User: The target is the DNA-binding transcriptional activator DecR, from Pseudomonadota: MLDKIDRKLLALLQSDCTRSLQALADAVNLTTTPCWKRLRRLEEEGYVTGKVALLDPEKLGLGLTAFMLIKTQHHNREWYSHFVSVVSGMPEVLGFWRMAGEYDYLMQVQVADMKRYDEFYKRLVNQVPGFSEVTSSFAMEQIKYTTALPVEA

The starting design is an 89-residue minibinder: SDDDEDDEIAEENVEEFAEKVEEELKELKKEGKTSFTIKPDNTIPQNFAGLAMMKAFDLAKKYFPNAKIFTFRTKFVEGNIESVEIIIQ

Folding the sequences together gives this model.
Amino acid sequence: MLDKIDRKLLALLQSDCTRSLQALADAVNLTTTPCWKRLRRLEEEGYVTGKVALLDPEKLGLGLTAFMLIKTQHHNREWYSHFVSVVSGMPEVLGFWRMAGEYDYLMQVQVADMKRYDEFYKRLVNQVPGFSEVTSSFAMEQIKYTTALPVEA
Amino acid sequence: SDDDEDDEIAEENVEEFAEKVEEELKELKKEGKTSFTIKPDNTIPQNFAGLAMMKAFDLAKKYFPNAKIFTFRTKFVEGNIESVEIIIQ
Repeated sequence: MLDKIDRKLLALLQSDCTRSLQALADAVNLTTTPCWKRLRRLEEEGYVTGKVALLDPEKLGLGLTAFMLIKTQHHNREWYSHFVSVVSGMPEVLGFWRMAGEYDYLMQVQVADMKRYDEFYKRLVNQVPGFSEVTSSFAMEQIKYTTALPVEA
Repeated sequence: SDDDEDDEIAEENVEEFAEKVEEELKELKKEGKTSFTIKPDNTIPQNFAGLAMMKAFDLAKKYFPNAKIFTFRTKFVEGNIESVEIIIQ
């Protein structure tokens, strides 16, 4: 089970995974050996799934965020497997969820502008038939976005 | 070819649709309303829905430059646009 020290270490890793062992140990009032043992255990047990750089989409010219809600006419395994396969190959799609309720799927899409969105949209609908409704919402302001899970809450 | 001619017709129908959208946006702004639903007068195939959305987005941003969200709810029947609900927040 995770204790308060484990949760603090996970929180520190989520904000900056480049901190030294000494810096992490100091932050949780441990020496380096017990801190290292905790970090190793957290990684071995799968609480930490990866370490990646976070990039600035505006500086990279990828400033358009779209959220797509999709209703489909097809609810069979073959159509589903094809749809998942197509979307999984699209680097513009940052998130893809099967939904409960009125819509069947949600996608989060990141592109440069509406021209790139149209190009993406064409590739999607040319490869995946049978959408009965597509709702595209374009966020003009990102108020908050974080990958950090609330592990200390 | 026939495919090129079909694309040109679809593009013309998108331009006609965009003109209709602009008129609705002008009325939306005057009335202080936040949404409207519009149907194309002529057929727009599903693979041209992105182009239609792009033109509608550019117009919506022109008339509502401070909006925080633009939403386009597009319904399709038999592979063609049935209607688009445009919501500006």

Where do they meet?

Model: The binder's second strand and neighboring loop pair with target S132 to M140, while its second helix covers the target helix around M114 to V125. Residues numbered above 100 are always the target's. All structures and binding effects here come from computation, not measurement.

User: The first trial is F72->Q. Binder F72 pairs its backbone with target S136 and packs against F138. Where does this swap stand?

Model: Plainly behind the start in predicted binding. Q72 keeps the backbone bond but loses F138, as does binder M53. A polar amide probably suits this hydrophobic spot poorly.

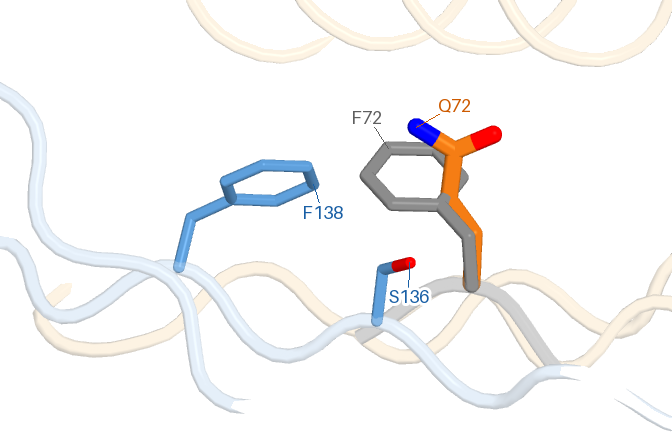
F72->Q beside target S136 and F138, with the old side chain gray, the new one orange and target residues blue. These views use one predicted model apiece and draw its polar contacts as dashes; only those that persist from model to model count as bonds in the text.

User: Next is L51->P + T71->I. L51's backbone hydrogen-bonds to target D118, and T71 to S137. Should binding be kept, gained or lost?

Model: A large loss is predicted, with no reliable binding arrangement. Proline lacks a backbone NH and isoleucine a hydroxyl, so either could break a hydrogen bond.

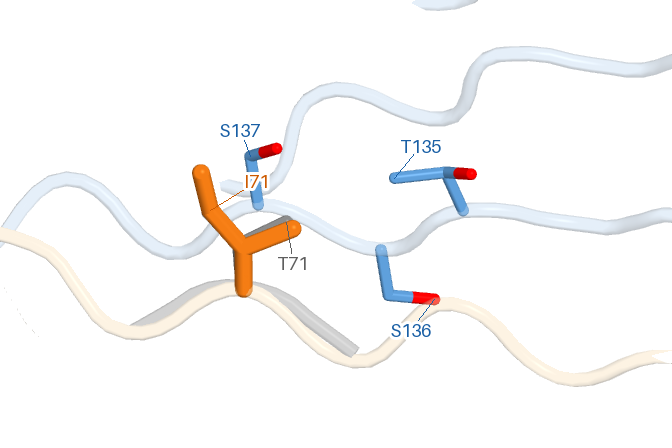
T71->I beside target T135, S136 and S137.

User: N47 only grazes target K122, V125 and N126, while F72 rests on F138. How does N47->S + F72->Y look?

Model: Very poor: modelled binding deteriorates sharply. S47 remains peripheral, and Y72 loses the F138 packing. The added hydroxyl may fit badly, though its effect isn't isolated.

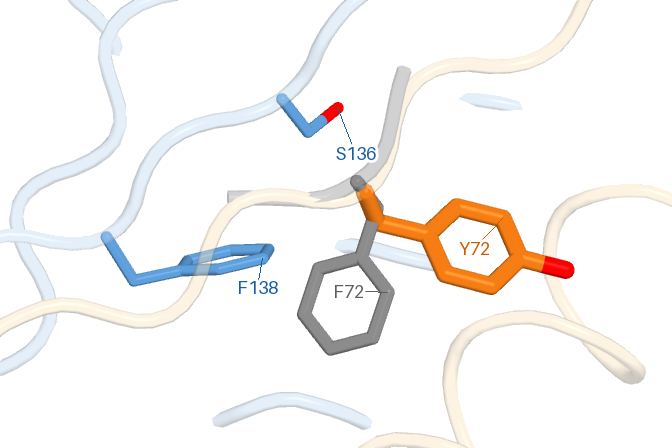
F72->Y beside target S136 and F138.

User: Does F57->Y strengthen binding? This helix residue lies against target M114, F138 and M140.

Model: No, predicted binding stays about the same. Y57 keeps all three contacts, suggesting room for a hydroxyl on this ring. The start remains the best design so far.

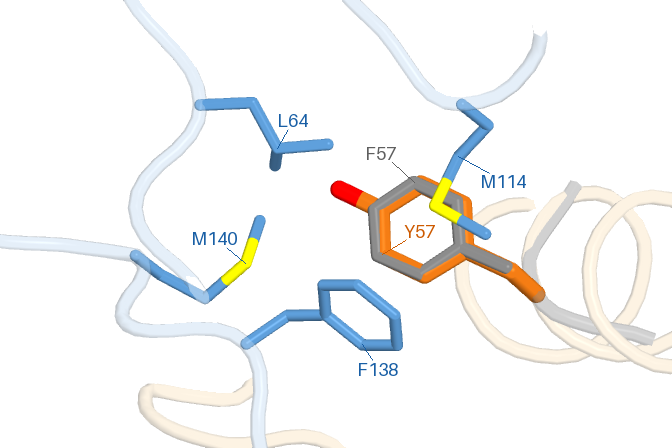
F57->Y beside target M114, F138 and M140.

User: Where does I69->A stand? This strand residue just brushes target S137, F138 and M140.

Model: Level with the start in the predictions. A69 still skims F138 and M140, so the larger side chain probably adds little. Binder K68 loses its salt bridge to E141 without evident cost.

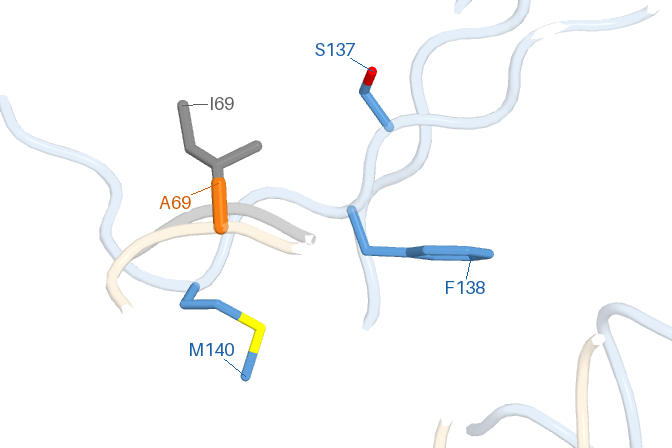
I69->A beside target S137, F138 and M140.

User: What is expected of N47->K + F72->L, again changing the peripheral asparagine and the ring on target F138?

Model: It is likely to lose much binding. L72 still packs on F138 and K47 stays marginal, though binder M53 leaves S136. The contacts explain little; leucine may fill the space less well, or target K122 may repel the lysine.

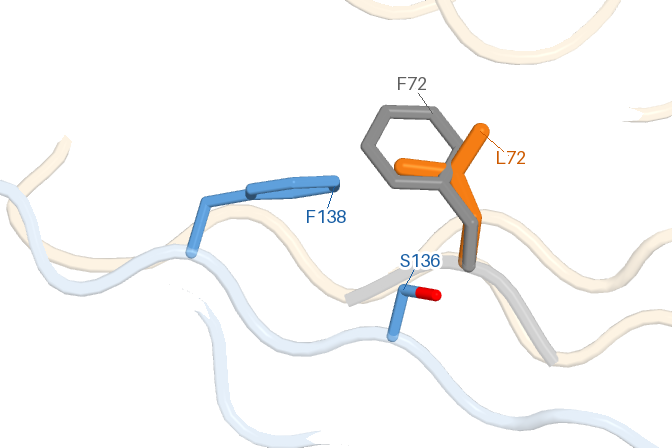
F72->L beside target S136 and F138.

User: How does A67->M look, in the loop where the alanine hardly reaches target M140?

Model: Poor; computed binding plainly declines. M67 gains no real contact, while binder M53 loses Y121 and S136, and F57 loses F138. The longer side chain may disturb the helix indirectly.

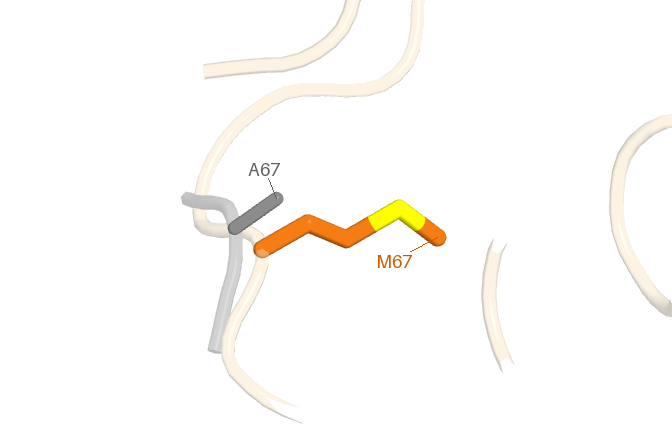
A67->M, with no target residue close enough to draw.

User: K68 bonds to target M140's backbone and forms a salt bridge with E141. R73 has one with E133, packs on T135 and hydrogen-bonds to Y103. Does K68->R + R73->E strengthen binding?

Model: No, predicted binding gets far weaker. R68 preserves the lysine's interactions, but E73 puts a negative charge beside E133. That repulsion is the likelier cause.

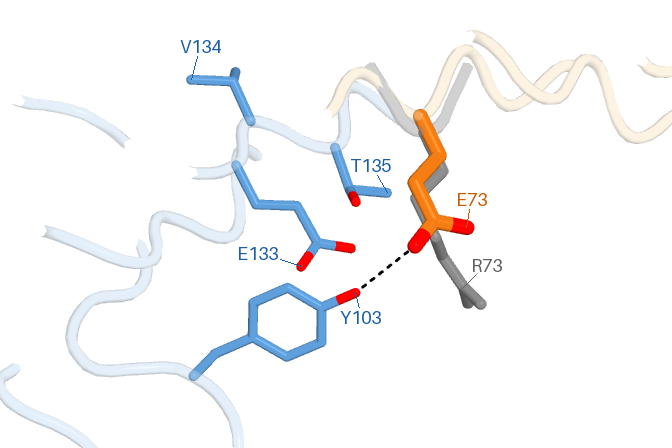
R73->E beside target Y103, E133 and T135.

User: Where does T71->Y stand? The threonine both packs against and hydrogen-bonds to target S137.

Model: Far behind the start, by prediction. Y71 still touches S137 but loses the bond, and binder K61 and K68 lose their contacts around M140. The bulky ring probably unsettles that end of the interface.

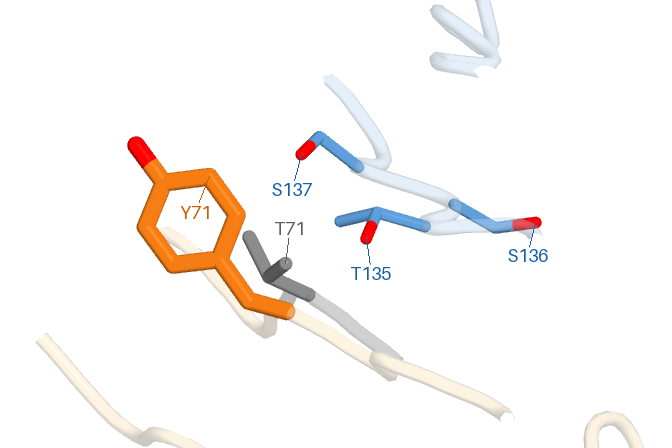
T71->Y beside target T135, S136 and S137.

User: F70 pairs its backbone with target F138 and packs on M140, while T74 pairs with V134. What should F70->L + T74->I do?

Model: It is predicted to gain binding plainly, and becomes the best design so far. Both backbone pairings persist, yet L70 loses M140 and binder M53 loses S136 and F138, so contacts don't explain the gain. Isoleucine may suit the nonpolar surroundings of V134, but neither swap is tested alone.

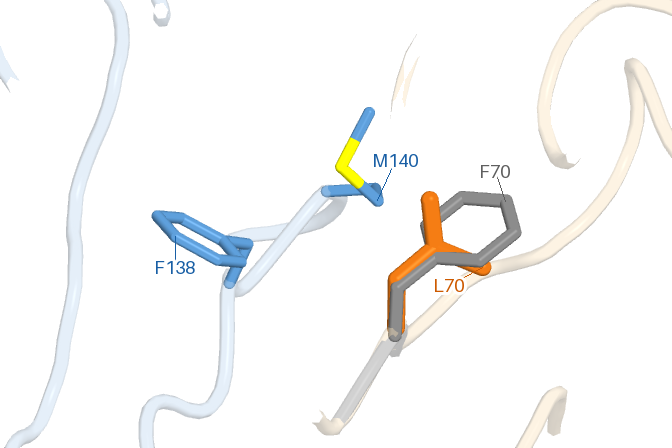
F70->L beside target F138 and M140.

User: On that new base, how does L51->M + K75->Q look? L51's backbone bonds to target D118, and K75 lies against E133.

Model: Unremarkable, with modelled binding essentially unchanged, so neither swap is kept. M51 retains the bond, which needs no particular side-chain contact. Q75 adds a hydrogen bond to E133, perhaps offsetting its lost charge.

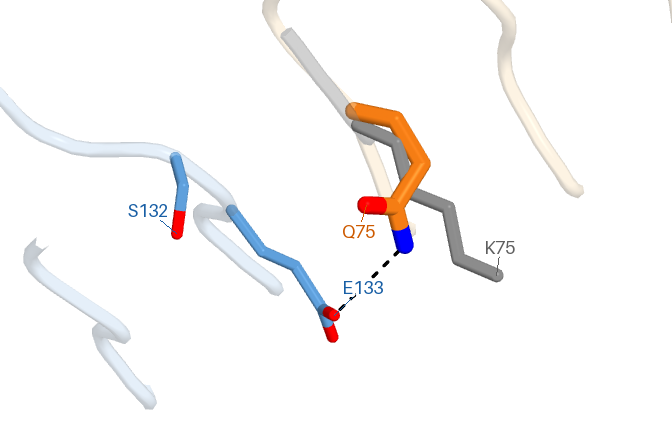
K75->Q beside target S132 and E133.

User: Does M54->R strengthen binding? The methionine sits on target M114 and K115.

Model: No, expected binding holds steady, and M54 stays. R54 touches the same pair, its long aliphatic stem probably standing in for methionine.

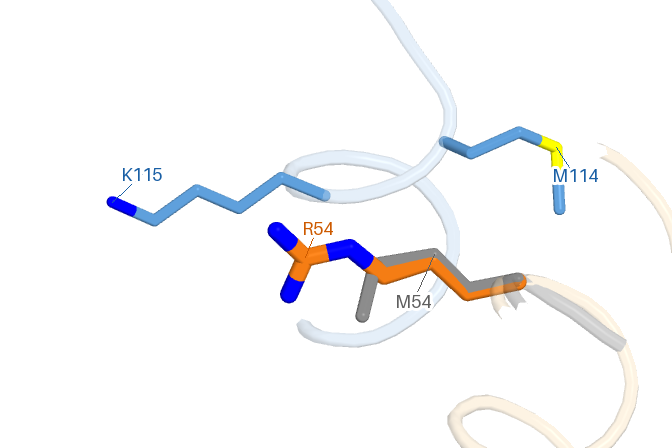
M54->R beside target M114 and K115.

User: R73 now forms salt bridges with target E102 and E133, and I74 pairs with V134. Where does R73->L + I74->M stand?

Model: Plainly behind the best design so far in predicted binding. M74 keeps the pairing, but L73 retains only its packing on T135. Losing the positive charge beside two glutamates is a plausible cause.

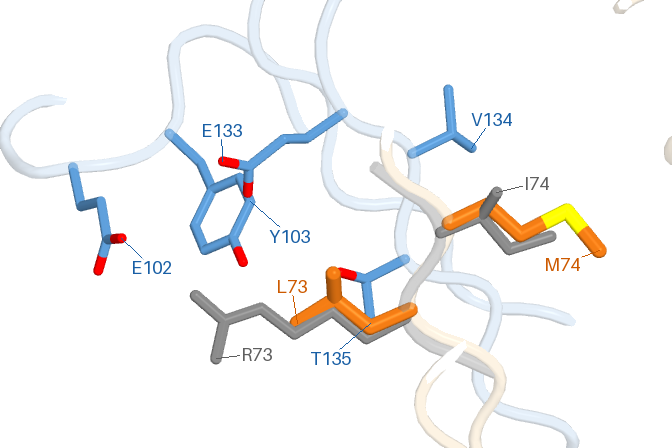
R73->L + I74->M beside target E102, E133, V134 and T135.

User: What is expected of Q46->N? In the best design so far, this helix residue only skims target Y121, V125 and F131.

Model: A plain gain in predicted binding, so N46 is carried forward with L70 and I74. It hydrogen-bonds to Y121 and packs against V125. The shorter side chain seems to place its amide better.

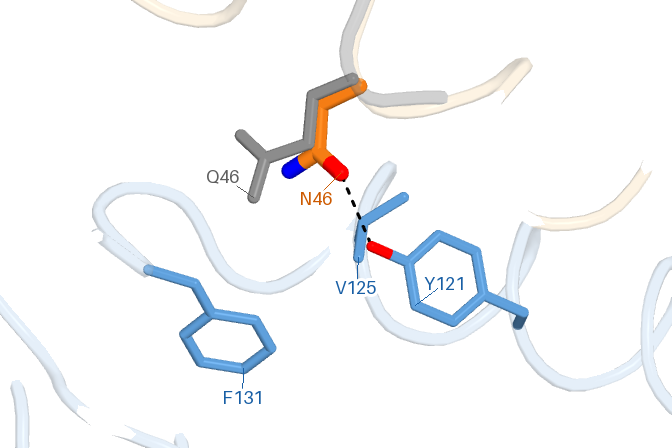
Q46->N beside target Y121, V125 and F131.

User: How does N47->Y + M53->Q look? N47 is still peripheral, and M53 rests on target Y117 and Y121.

Model: Computed binding is about unchanged, so the pair is left out. Y47 reaches K122, while Q53 gives up Y121 but hydrogen-bonds to Y117 and S136. The new contacts may merely balance lost hydrophobic packing.

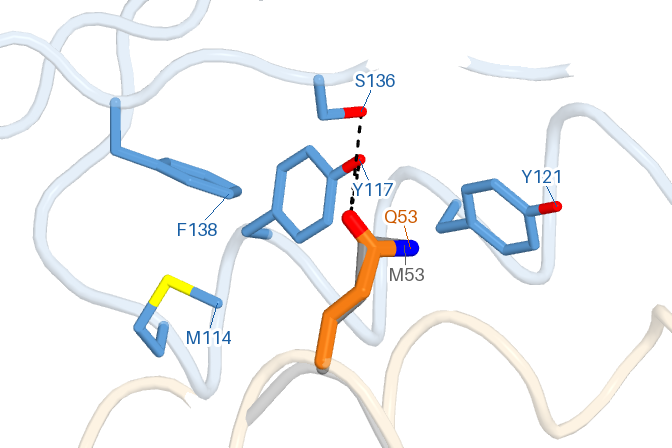
M53->Q beside target Y117, Y121 and S136.

User: A49 packs against target Y121, and F57 against M114, F138 and M140. Does A49->I + F57->L strengthen binding?

Model: No, it is predicted to be far weaker, and the binder finds no dependable placement. Isoleucine may crowd Y121, or leucine may underfill the ring's space; the two can't be separated.

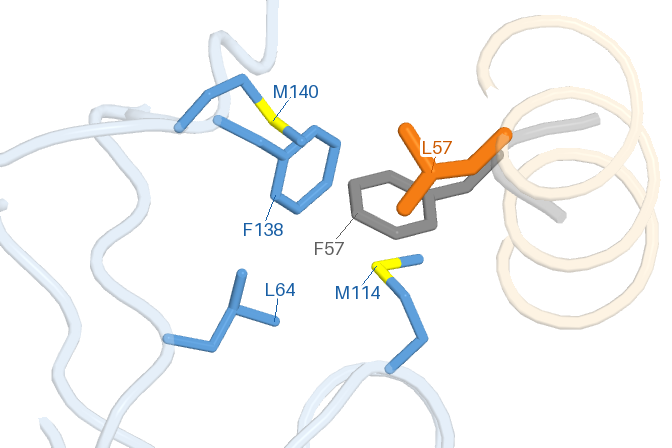
F57->L beside target M114, F138 and M140.

User: Where does R73->M + I74->K stand, given R73's salt bridge to target E133 and I74's pairing with V134?

Model: Far behind the best design so far, as modelled. M73 loses E133. K74 packs on Y121 and V134, while binder M53 loses Y121. Both the missing salt bridge and a charge in nonpolar surroundings could hurt.

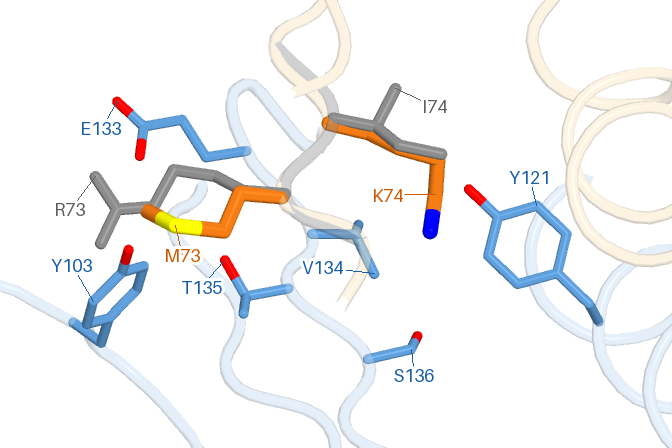
R73->M + I74->K beside target Y121, E133, V134 and T135.

User: What about A67->F + F72->W? A67 lies at the fringe of target M140, and F72 against F138.

Model: It is expected to lose a great deal of binding. F67 reaches M140, but binder K61 loses that contact, and W72 no longer packs on F138. Either ring may be too large.

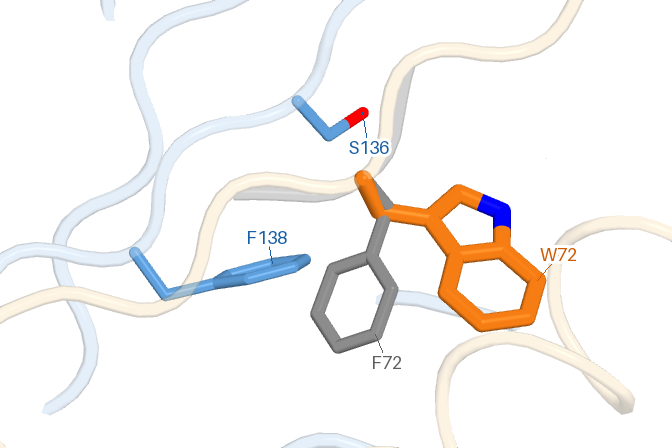
F72->W beside target S136 and F138.

User: Which design is best overall?

Model: The one carrying Q46->N + F70->L + T74->I, predicted to bind far better than the start: SDDDEDDEIAEENVEEFAEKVEEELKELKKEGKTSFTIKPDNTIPNNFAGLAMMKAFDLAKKYFPNAKILTFRIKFVEGNIESVEIIIQ

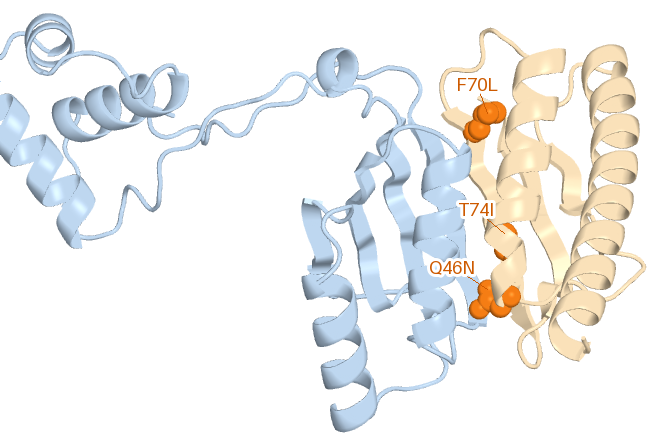
The final complex, with the target pale blue, the binder pale orange and the changed side chains as orange spheres.

User: What does this target want from a binder?

Model: The predictions favor backbone pairing from binder positions 68, 70, 72, 74 and 76 to target M140, F138, S136, V134 and S132. Along that strand, they favor a small hydrogen-bonding threonine at 71 for S137, phenylalanine at 72 for F138, and positively charged arginine at 73 for E133. Leucine at 70 and isoleucine at 74 are favored as a pair.

On the helix, they favor a short amide at 46 for Y121 and an aromatic ring at 57 for M114, F138 and M140. Alanine at 49 and the backbone bond from 51 to D118 look worth keeping, though the evidence comes from paired swaps. Positions 53, 54, 69 and 75 appear more tolerant.

The predictions discourage bulk at 67 or 71, replacing F72, and removing or reversing the charge at 73. Extra contacts alone don't ensure better predicted binding.